Mutating a minibinder against an Armatimonadota protein

A methionine lay among leucines and an isoleucine on a helix of the target, a putative pyridoxamine 5'-phosphate oxidase domain-containing protein from unclassified Armatimonadota. With nearby strands and glycine-rich loops, this helix formed the site for a 93-residue minibinder. The structures and binding effects described here, however believable, were computed and not measured.

Target sequence: MTSILTSAEIDRFLSQQRFGRLGVHADGRTYVVPISFVVTAENRLIGQTKAGMKVDMMRANPEVCIETDEIKGIADWTSVIVWGTYKELKGAEANAAMGALIDHLAPLVEETGGGRSPRDVTPREPEGGPQVDIVYEVLITEKTGRSERP

Starting binder: SKEIRELEMIREHLIFALAKIMGPDSEDAKKIRRLLEISNDENFPETSDKILEILEEEEEKTGDDFLFQELVGMFYYLIRNFKEEFEKEKEEQ

Folding the sequences together gives this model.
Amino acid sequence: MTSILTSAEIDRFLSQQRFGRLGVHADGRTYVVPISFVVTAENRLIGQTKAGMKVDMMRANPEVCIETDEIKGIADWTSVIVWGTYKELKGAEANAAMGALIDHLAPLVEETGGGRSPRDVTPREPEGGPQVDIVYEVLITEKTGRSERP
Amino acid sequence: SKEIRELEMIREHLIFALAKIMGPDSEDAKKIRRLLEISNDENFPETSDKILEILEEEEEKTGDDFLFQELVGMFYYLIRNFKEEFEKEKEEQ
Repeated sequence: MTSILTSAEIDRFLSQQRFGRLGVHADGRTYVVPISFVVTAENRLIGQTKAGMKVDMMRANPEVCIETDEIKGIADWTSVIVWGTYKELKGAEANAAMGALIDHLAPLVEETGGGRSPRDVTPREPEGGPQVDIVYEVLITEKTGRSERP
Repeated sequence: SKEIRELEMIREHLIFALAKIMGPDSEDAKKIRRLLEISNDENFPETSDKILEILEEEEEKTGDDFLFQELVGMFYYLIRNFKEEFEKEKEEQ
């Protein structure tokens, strides 16, 4: 049997999450991709991304959703969906937001012994370094959550 | 300058994160920490370039460490952004 989370339970869960799926829709197309994030006070979700199709779509339609979950087993899970509005950050605001994101994600490296996961080795442009093009926020306007416990 | 003061305000933040990401014994983390500590209005273009080079080398060394790559990219973005704002402010003066 599933349960509906309270607002307080949703906020607590979101504050601990680091990864989820971003849903975007523009020009009749729906797109879902994995993201890393931090949810701060004031219902702000902070992320970073490379430029590309999802950014083009969010610029055309900034209404997005994010799903995040923790699944321990078939009858032991939590899932939260938030809806909100995408906004790109610049200057000092982007720097502060990136700092918060780094603080949230960096401890995971120690917890996982270096964060090992498969990835493709991709050539970079001659002047390029690691590519982060955009720091963004999503101002959360609606939240829902469900869970199941043994 | 404003950019240097902003960097000073978050410097401990960055150093703490570097220790988490690279480990306390990383020579590259030690180099970046030193470069951050000595940065000022006279030397920031040079120190920032050196930090960016180290981060590029670290990203190239890591073949399958997705989280490490992502965090290095975030550091790169911050340093590049501070450098760009610093240069823009000098042109306006």

Each trial mutated the baseline, the best binder so far, and was judged against it.

Trial 1 changed binder Glu59 to Trp in helix 3, and Phe66 to Pro and Tyr77 to Phe in helix 4. On the target, the glutamate had met Pro130 and formed a salt bridge with Arg124, the phenylalanine had grazed Ser117, and the tyrosine had rested against Met98, Val132 and Val135. The combination was predicted to boost binding and became the baseline. Trp59 lay on target Gly129 and Pro130, while the other two positions kept their partners. A broad ring against the loop may have repaid the lost salt bridge, but no mutation was tested alone.

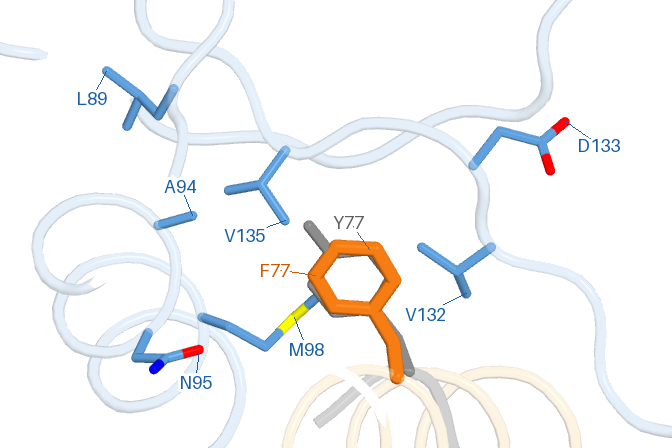
Tyr77 to Phe near target Met98, Val132 and Val135, with the old side chain gray, the new one orange and target residues blue. Throughout, dashed lines are the polar contacts of just the one model drawn; the text counts only contacts that most of the models share.

Trial 2 changed Glu70 to Arg in helix 4, where the glutamate had hydrogen-bonded to target Ser36 and Gln48. Predicted binding was greatly diminished, and no reliable pose emerged. Arginine, a long, positive hydrogen-bond donor, probably could not replace the accepting carboxylate.

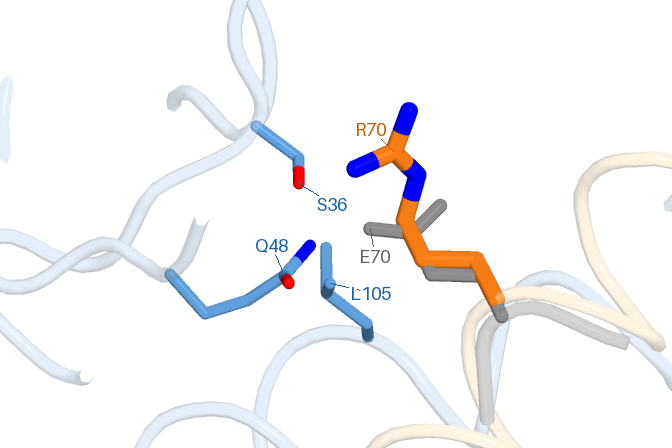
Glu70 to Arg beside target Ser36, Gln48 and Leu105.

In trial 3, Lys20 to Arg replaced a helix 1 residue that touched target Ala106 and Pro107 and paired with Glu110. Predicted binding was about the same, so lysine stayed. Arginine kept the Pro107 contact and the salt bridge, suggesting that either positive side chain served.

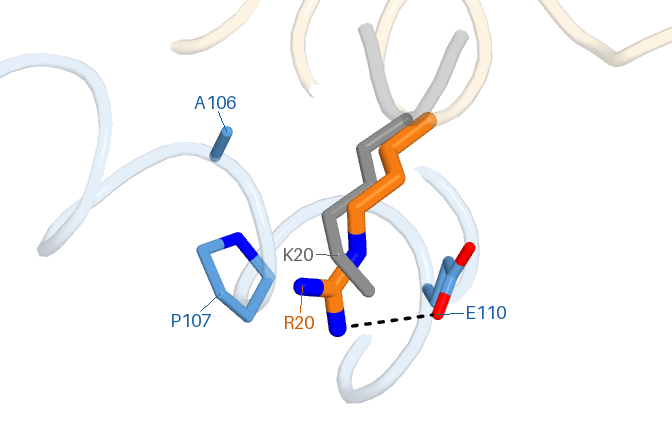
Lys20 to Arg near target Ala106, Pro107 and Glu110.

Trial 4 combined Lys20 to Glu with Leu71 to Glu and Leu78 to Phe in helix 4. Lys20 had paired with target Glu110, Leu71 had covered target Leu105 and Ala106, and Leu78 had met target Asn95 and Met98. The set was predicted to diminish binding sharply, leaving the binder's placement uncertain. Charge repulsion and a carboxylate on a nonpolar surface were plausible causes, though the effects could not be separated.

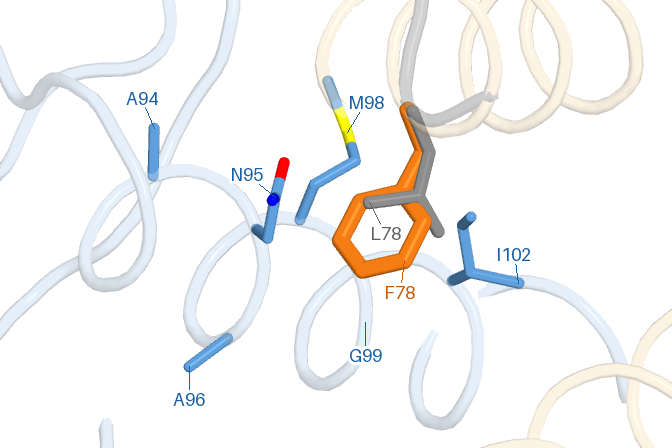
Leu78 to Phe, overlaid on the earlier pose, near target Asn95, Met98 and Ile102.

Trial 5 changed Phe82 to Asn in helix 4, removing a ring that leaned on target Asn95. Modelled binding held steady, and the baseline stood. Asparagine only brushed that partner. Elsewhere, the binder's Gly63 backbone gained a hydrogen bond to target Arg124 while binder Ile21 left target Ala106, perhaps an even trade.

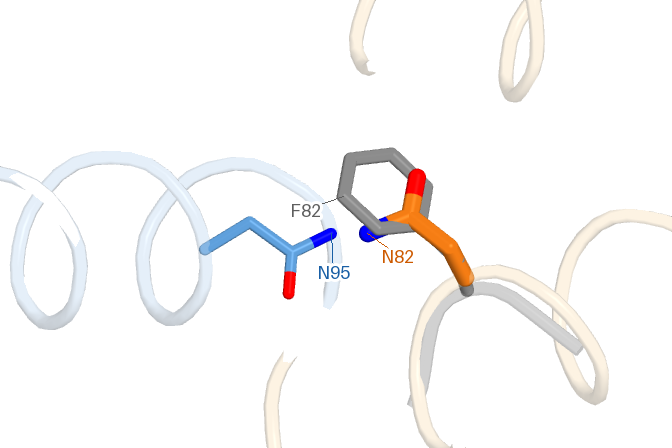
Phe82 to Asn beside target Asn95.

Trial 6 made Glu6 to Tyr and Ile21 to Tyr in helix 1, along with Glu70 to Tyr. On the target, the originals had respectively grazed Ala92, touched Ala106, and bonded to Ser36 and Gln48. These mutations greatly diminished predicted binding and gave no dependable pose. Losing the Glu70 hydrogen bonds may have contributed, as may crowding by the rings.

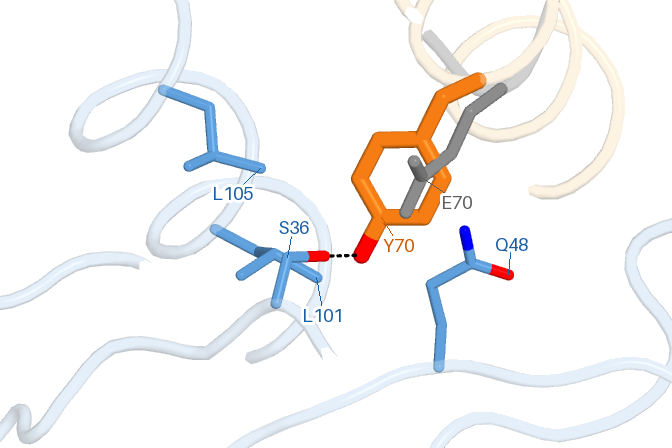
Glu70 to Tyr near target Ser36, Gln48, Leu101 and Leu105.

Trial 7 changed Met74 to Tyr in helix 4. The methionine had nestled among target Gln48, Met98, Leu101, Ile102 and Leu105. Tyrosine was predicted to diminish binding severely, and the complex could not be modelled with confidence. This mostly nonpolar hollow likely suited a flexible chain better than a rigid ring with a polar tip.

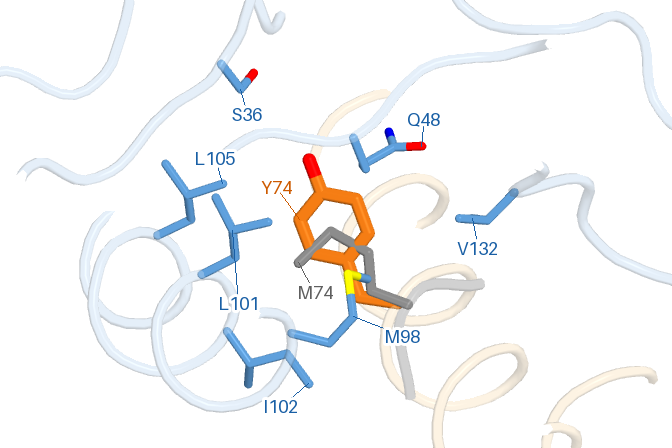
Met74 to Tyr among target Gln48, Met98, Leu101, Ile102 and Leu105.

In trial 8, Glu70 to Ala trimmed the side chain that reached target Ser36 and Gln48. This was predicted to diminish binding. Alanine made no lasting contact, and binder Lys20 lost touch with target Pro107. Since alanine is too small to crowd its neighbours, the result suggested that the hydrogen bonds themselves mattered.

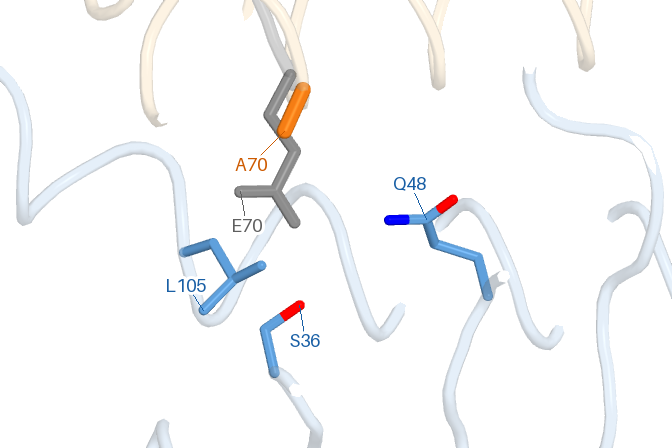
Glu70 to Ala near target Ser36, Gln48 and Leu105.

Trial 9, Phe75 to Tyr, added a hydroxyl to a helix 4 ring resting on target Ile102. Predicted binding was essentially unchanged, and phenylalanine was retained. The contact loosened and binder Ile21 left target Ala106, apparently at little cost.

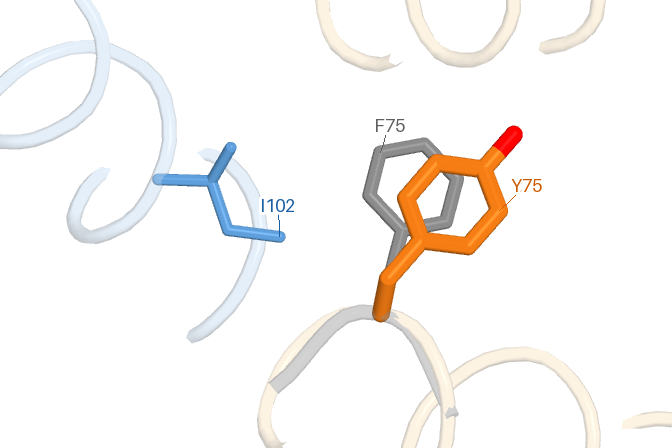
Phe75 to Tyr beside target Ile102.

Trial 10 joined Ala17 to Glu in helix 1 with Phe75 to Ile and Phe77 to Leu. The alanine had skimmed target Ile102, Asp103 and Ala106, while the rings had covered target Ile102, Met98, Val132 and Val135. Predicted binding was strongly diminished, with no trustworthy pose. An acid near Asp103 and smaller nonpolar side chains could each have been responsible.

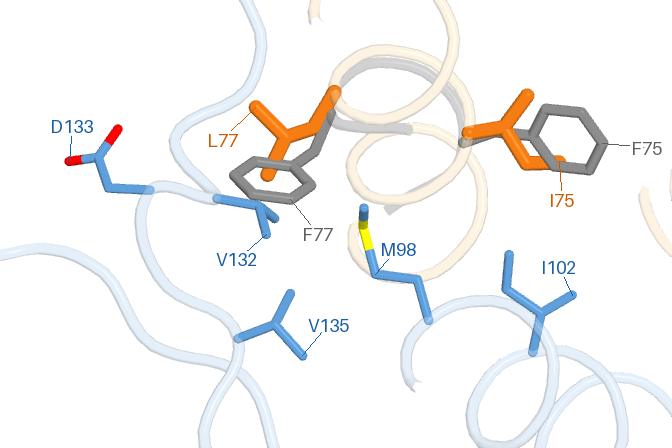
Phe77 to Leu and Phe75 to Ile near target Met98, Ile102, Val132 and Val135.

Trial 11 paired Ala17 to Leu with Glu85 to Met in helix 4. The alanine had scarcely reached the target helix, and the glutamate had no regular partner. The pair was predicted to boost binding and was carried forward. Leu17 settled against target Ile102 and Asp103, and Met85 against target Gly91 and Ala92. Binder Phe77 gained target Ala94, and binder Ile21 moved from target Ala106 to Ile102. The added packing presumably outweighed the loss of Lys20's salt bridge to target Glu110, though neither mutation could be credited alone.

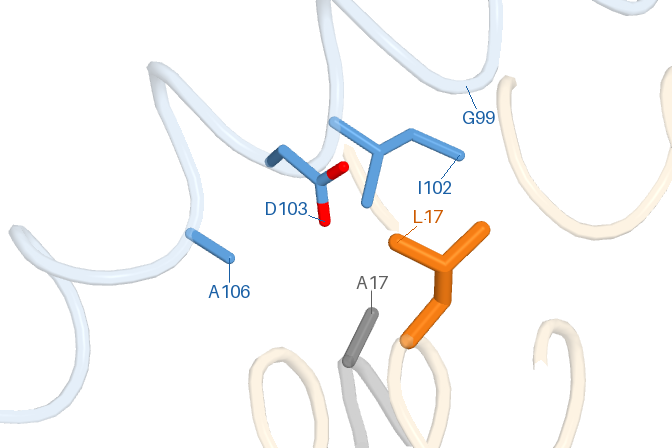
Ala17 to Leu near target Gly99, Ile102, Asp103 and Ala106.

Trial 12 changed Leu78 to Tyr, where leucine had lain against target Met98. The mutation diminished predicted binding. Tyrosine touched target Asn95, Met98 and Gly99, and binder His13 gained a hydrogen bond to target Asp103, but binder Ile21 lost target Ile102. The contacts did not clearly explain the decline.

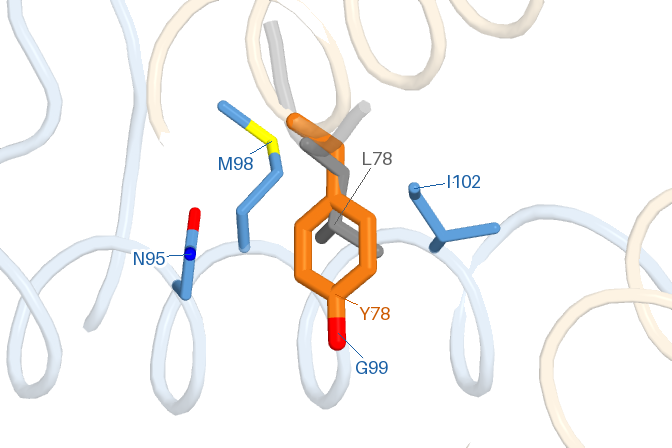
Leu78 to Tyr near target Asn95, Met98, Gly99 and Ile102.

In trial 13, His13 to Phe replaced a helix 1 residue in faint contact with target Gly99 and Asp103. It was predicted to boost binding and entered the baseline. Phenylalanine lay against Gly99, whose lack of a side chain probably left room for the ring. Binder Lys20 shifted from target Ala106 to Asp103, which binder Leu17 released.

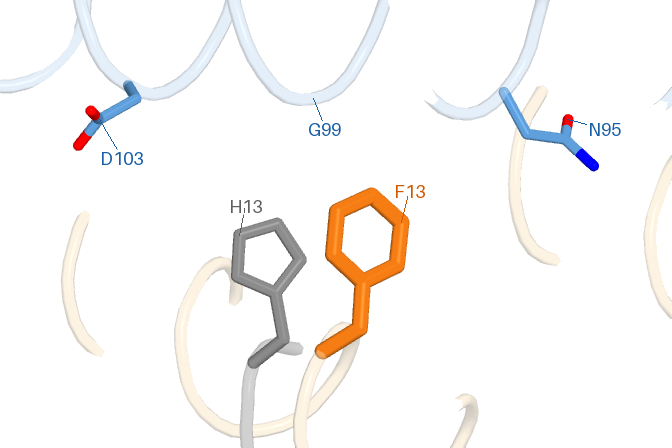
His13 to Phe near target Asn95, Gly99 and Asp103.

Trial 14 changed Asp65 to Lys in the loop before helix 4, where aspartate had brushed target Gly114, Gly115 and Arg119. This boosted predicted binding and was kept. Lysine rested on Gly114, and the backbones of binder Leu67 and Phe68 both hydrogen-bonded to that glycine's backbone. The mutation may have helped the flexible target loop settle onto the start of the helix, where backbone amides often lack partners.

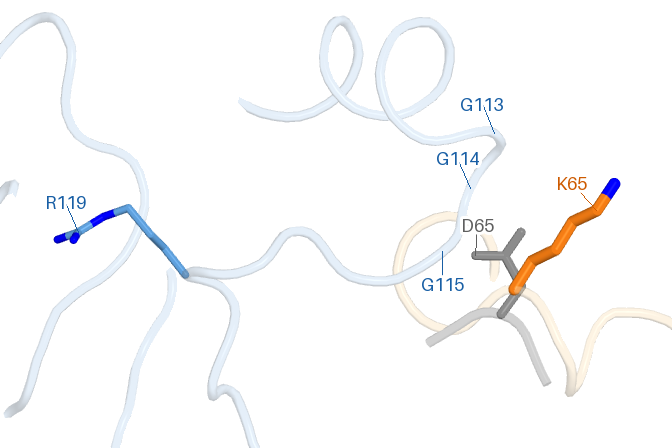
Asp65 to Lys near target Gly113, Gly114, Gly115 and Arg119.

Trial 15 made Leu67 to Ile and Gln69 to Arg in helix 4. The leucine had touched target Leu108, Val109 and Gly114, and the glutamine had hydrogen-bonded to target Arg124. Computed binding hardly moved, and neither was adopted. Ile67 kept its backbone bond and traded target Val109 for Arg116 and Ser117, while Arg69 found no stable partner. Gains and losses may have cancelled.

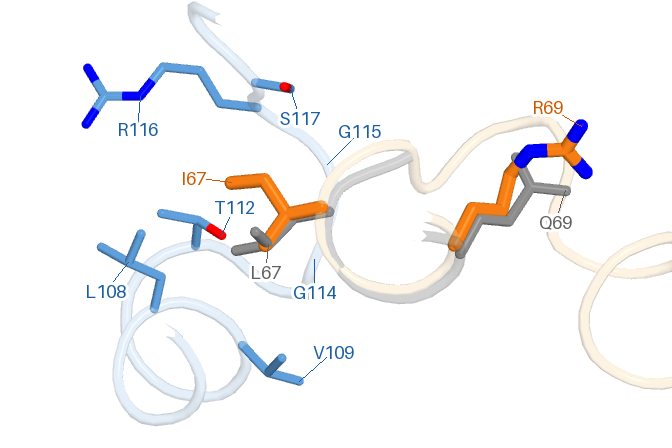
Leu67 to Ile and Gln69 to Arg near target Leu108, Val109, Gly114 and Arg116.

Trial 16 combined Leu67 to Ile with Met22 to Lys in helix 1 and Glu87 to Leu in helix 4. Only Leu67 had steadily touched the target, around Leu108 and Gly114. The trio was predicted to diminish binding greatly. Ile67 kept those partners, and the other two still made no sustained contact. Despite gains elsewhere, binder Lys20 lost a salt bridge to target Asp103, and binder Leu17 left target Gly99. Because Ile67 had been tolerated in trial 15, indirect effects of the other mutations seemed possible.

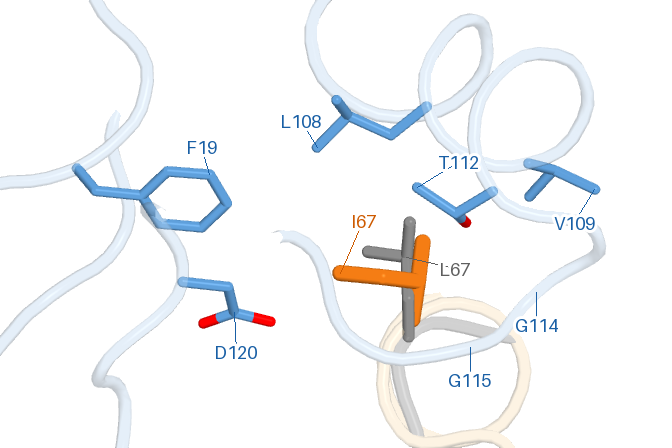
Leu67 to Ile near target Leu108, Val109, Gly114 and Gly115.

Trial 17, Glu70 to Met, put a nonpolar chain of similar size in place of the acid bonded to target Ser36 and Gln48. Predicted binding was sharply diminished. Methionine touched target Ser36 and Thr122, but the binder shifted and its Leu67 lost the backbone bond to target Gly114. Packing apparently could not substitute for the carboxylate's hydrogen bonds.

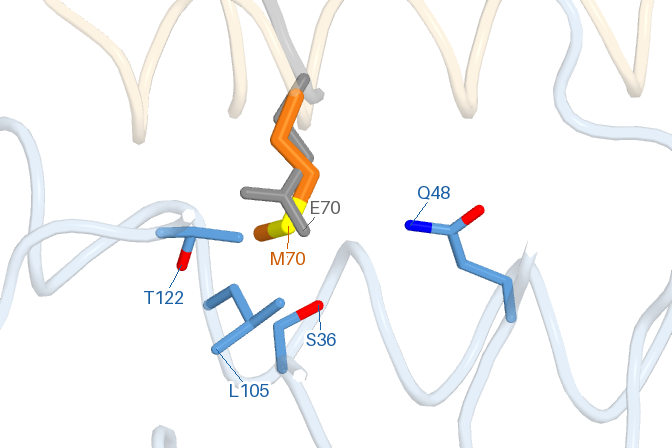
Glu70 to Met near target Ser36, Gln48 and Thr122.

Trial 18 changed Leu17 to Lys, where leucine had contacted target Gly99 and Ile102. The mutation was predicted to boost binding and was retained. Lysine kept both contacts and added a salt bridge to target Asp103, while binder Asn81 gained a hydrogen bond to the target's Gly91 backbone. Lysine's hydrocarbon stem likely did leucine's job while its charged tip reached the acid.

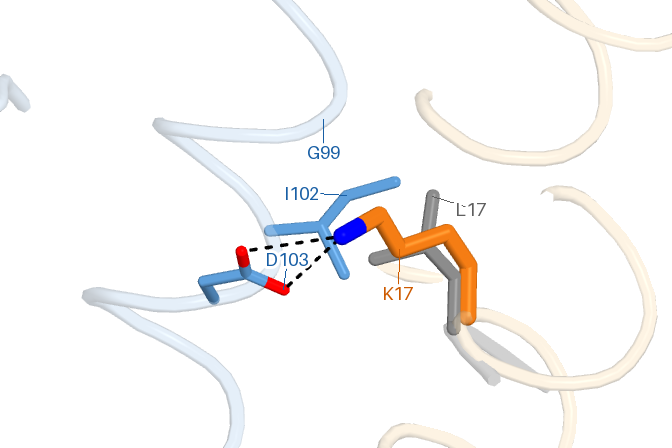
Leu17 to Lys near target Gly99, Ile102 and Asp103.

This design was the best overall and was predicted to bind far better than the start. It carried His13 to Phe, Ala17 to Lys, Glu59 to Trp, Asp65 to Lys, Phe66 to Pro, Tyr77 to Phe and Glu85 to Met.

Final binder: SKEIRELEMIREFLIFKLAKIMGPDSEDAKKIRRLLEISNDENFPETSDKILEILEEEWEKTGDKPLFQELVGMFYFLIRNFKEMFEKEKEEQ

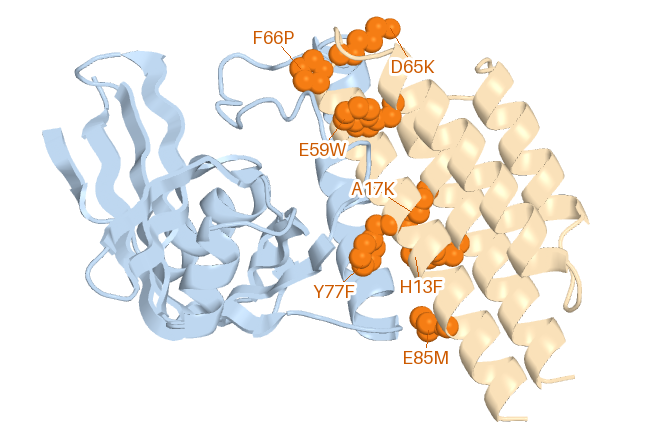
The final complex, with the target pale blue, the binder pale orange and side chains that differ from the start as orange spheres.

The predictions favored a binder anchored by helix 4, with glutamate at 70 for target Ser36 and Gln48 and a flexible methionine at 74 for the hollow beside target Met98. Nonpolar binder residues at 67, 71, 77 and 78 surrounded these anchors. At the edges, the predictions preferred phenylalanine at 13, lysine at 17 facing target Asp103, and lysine at 65 beside the target's glycine-rich loop. Binder Trp59, Pro66, Phe77 and Met85 were supported only in combinations, while positions 20, 75 and 82 tolerated some change. The predictions argued against replacing Glu70, against tyrosine at 74 or 78 and, less certainly, against new acids facing the target helix.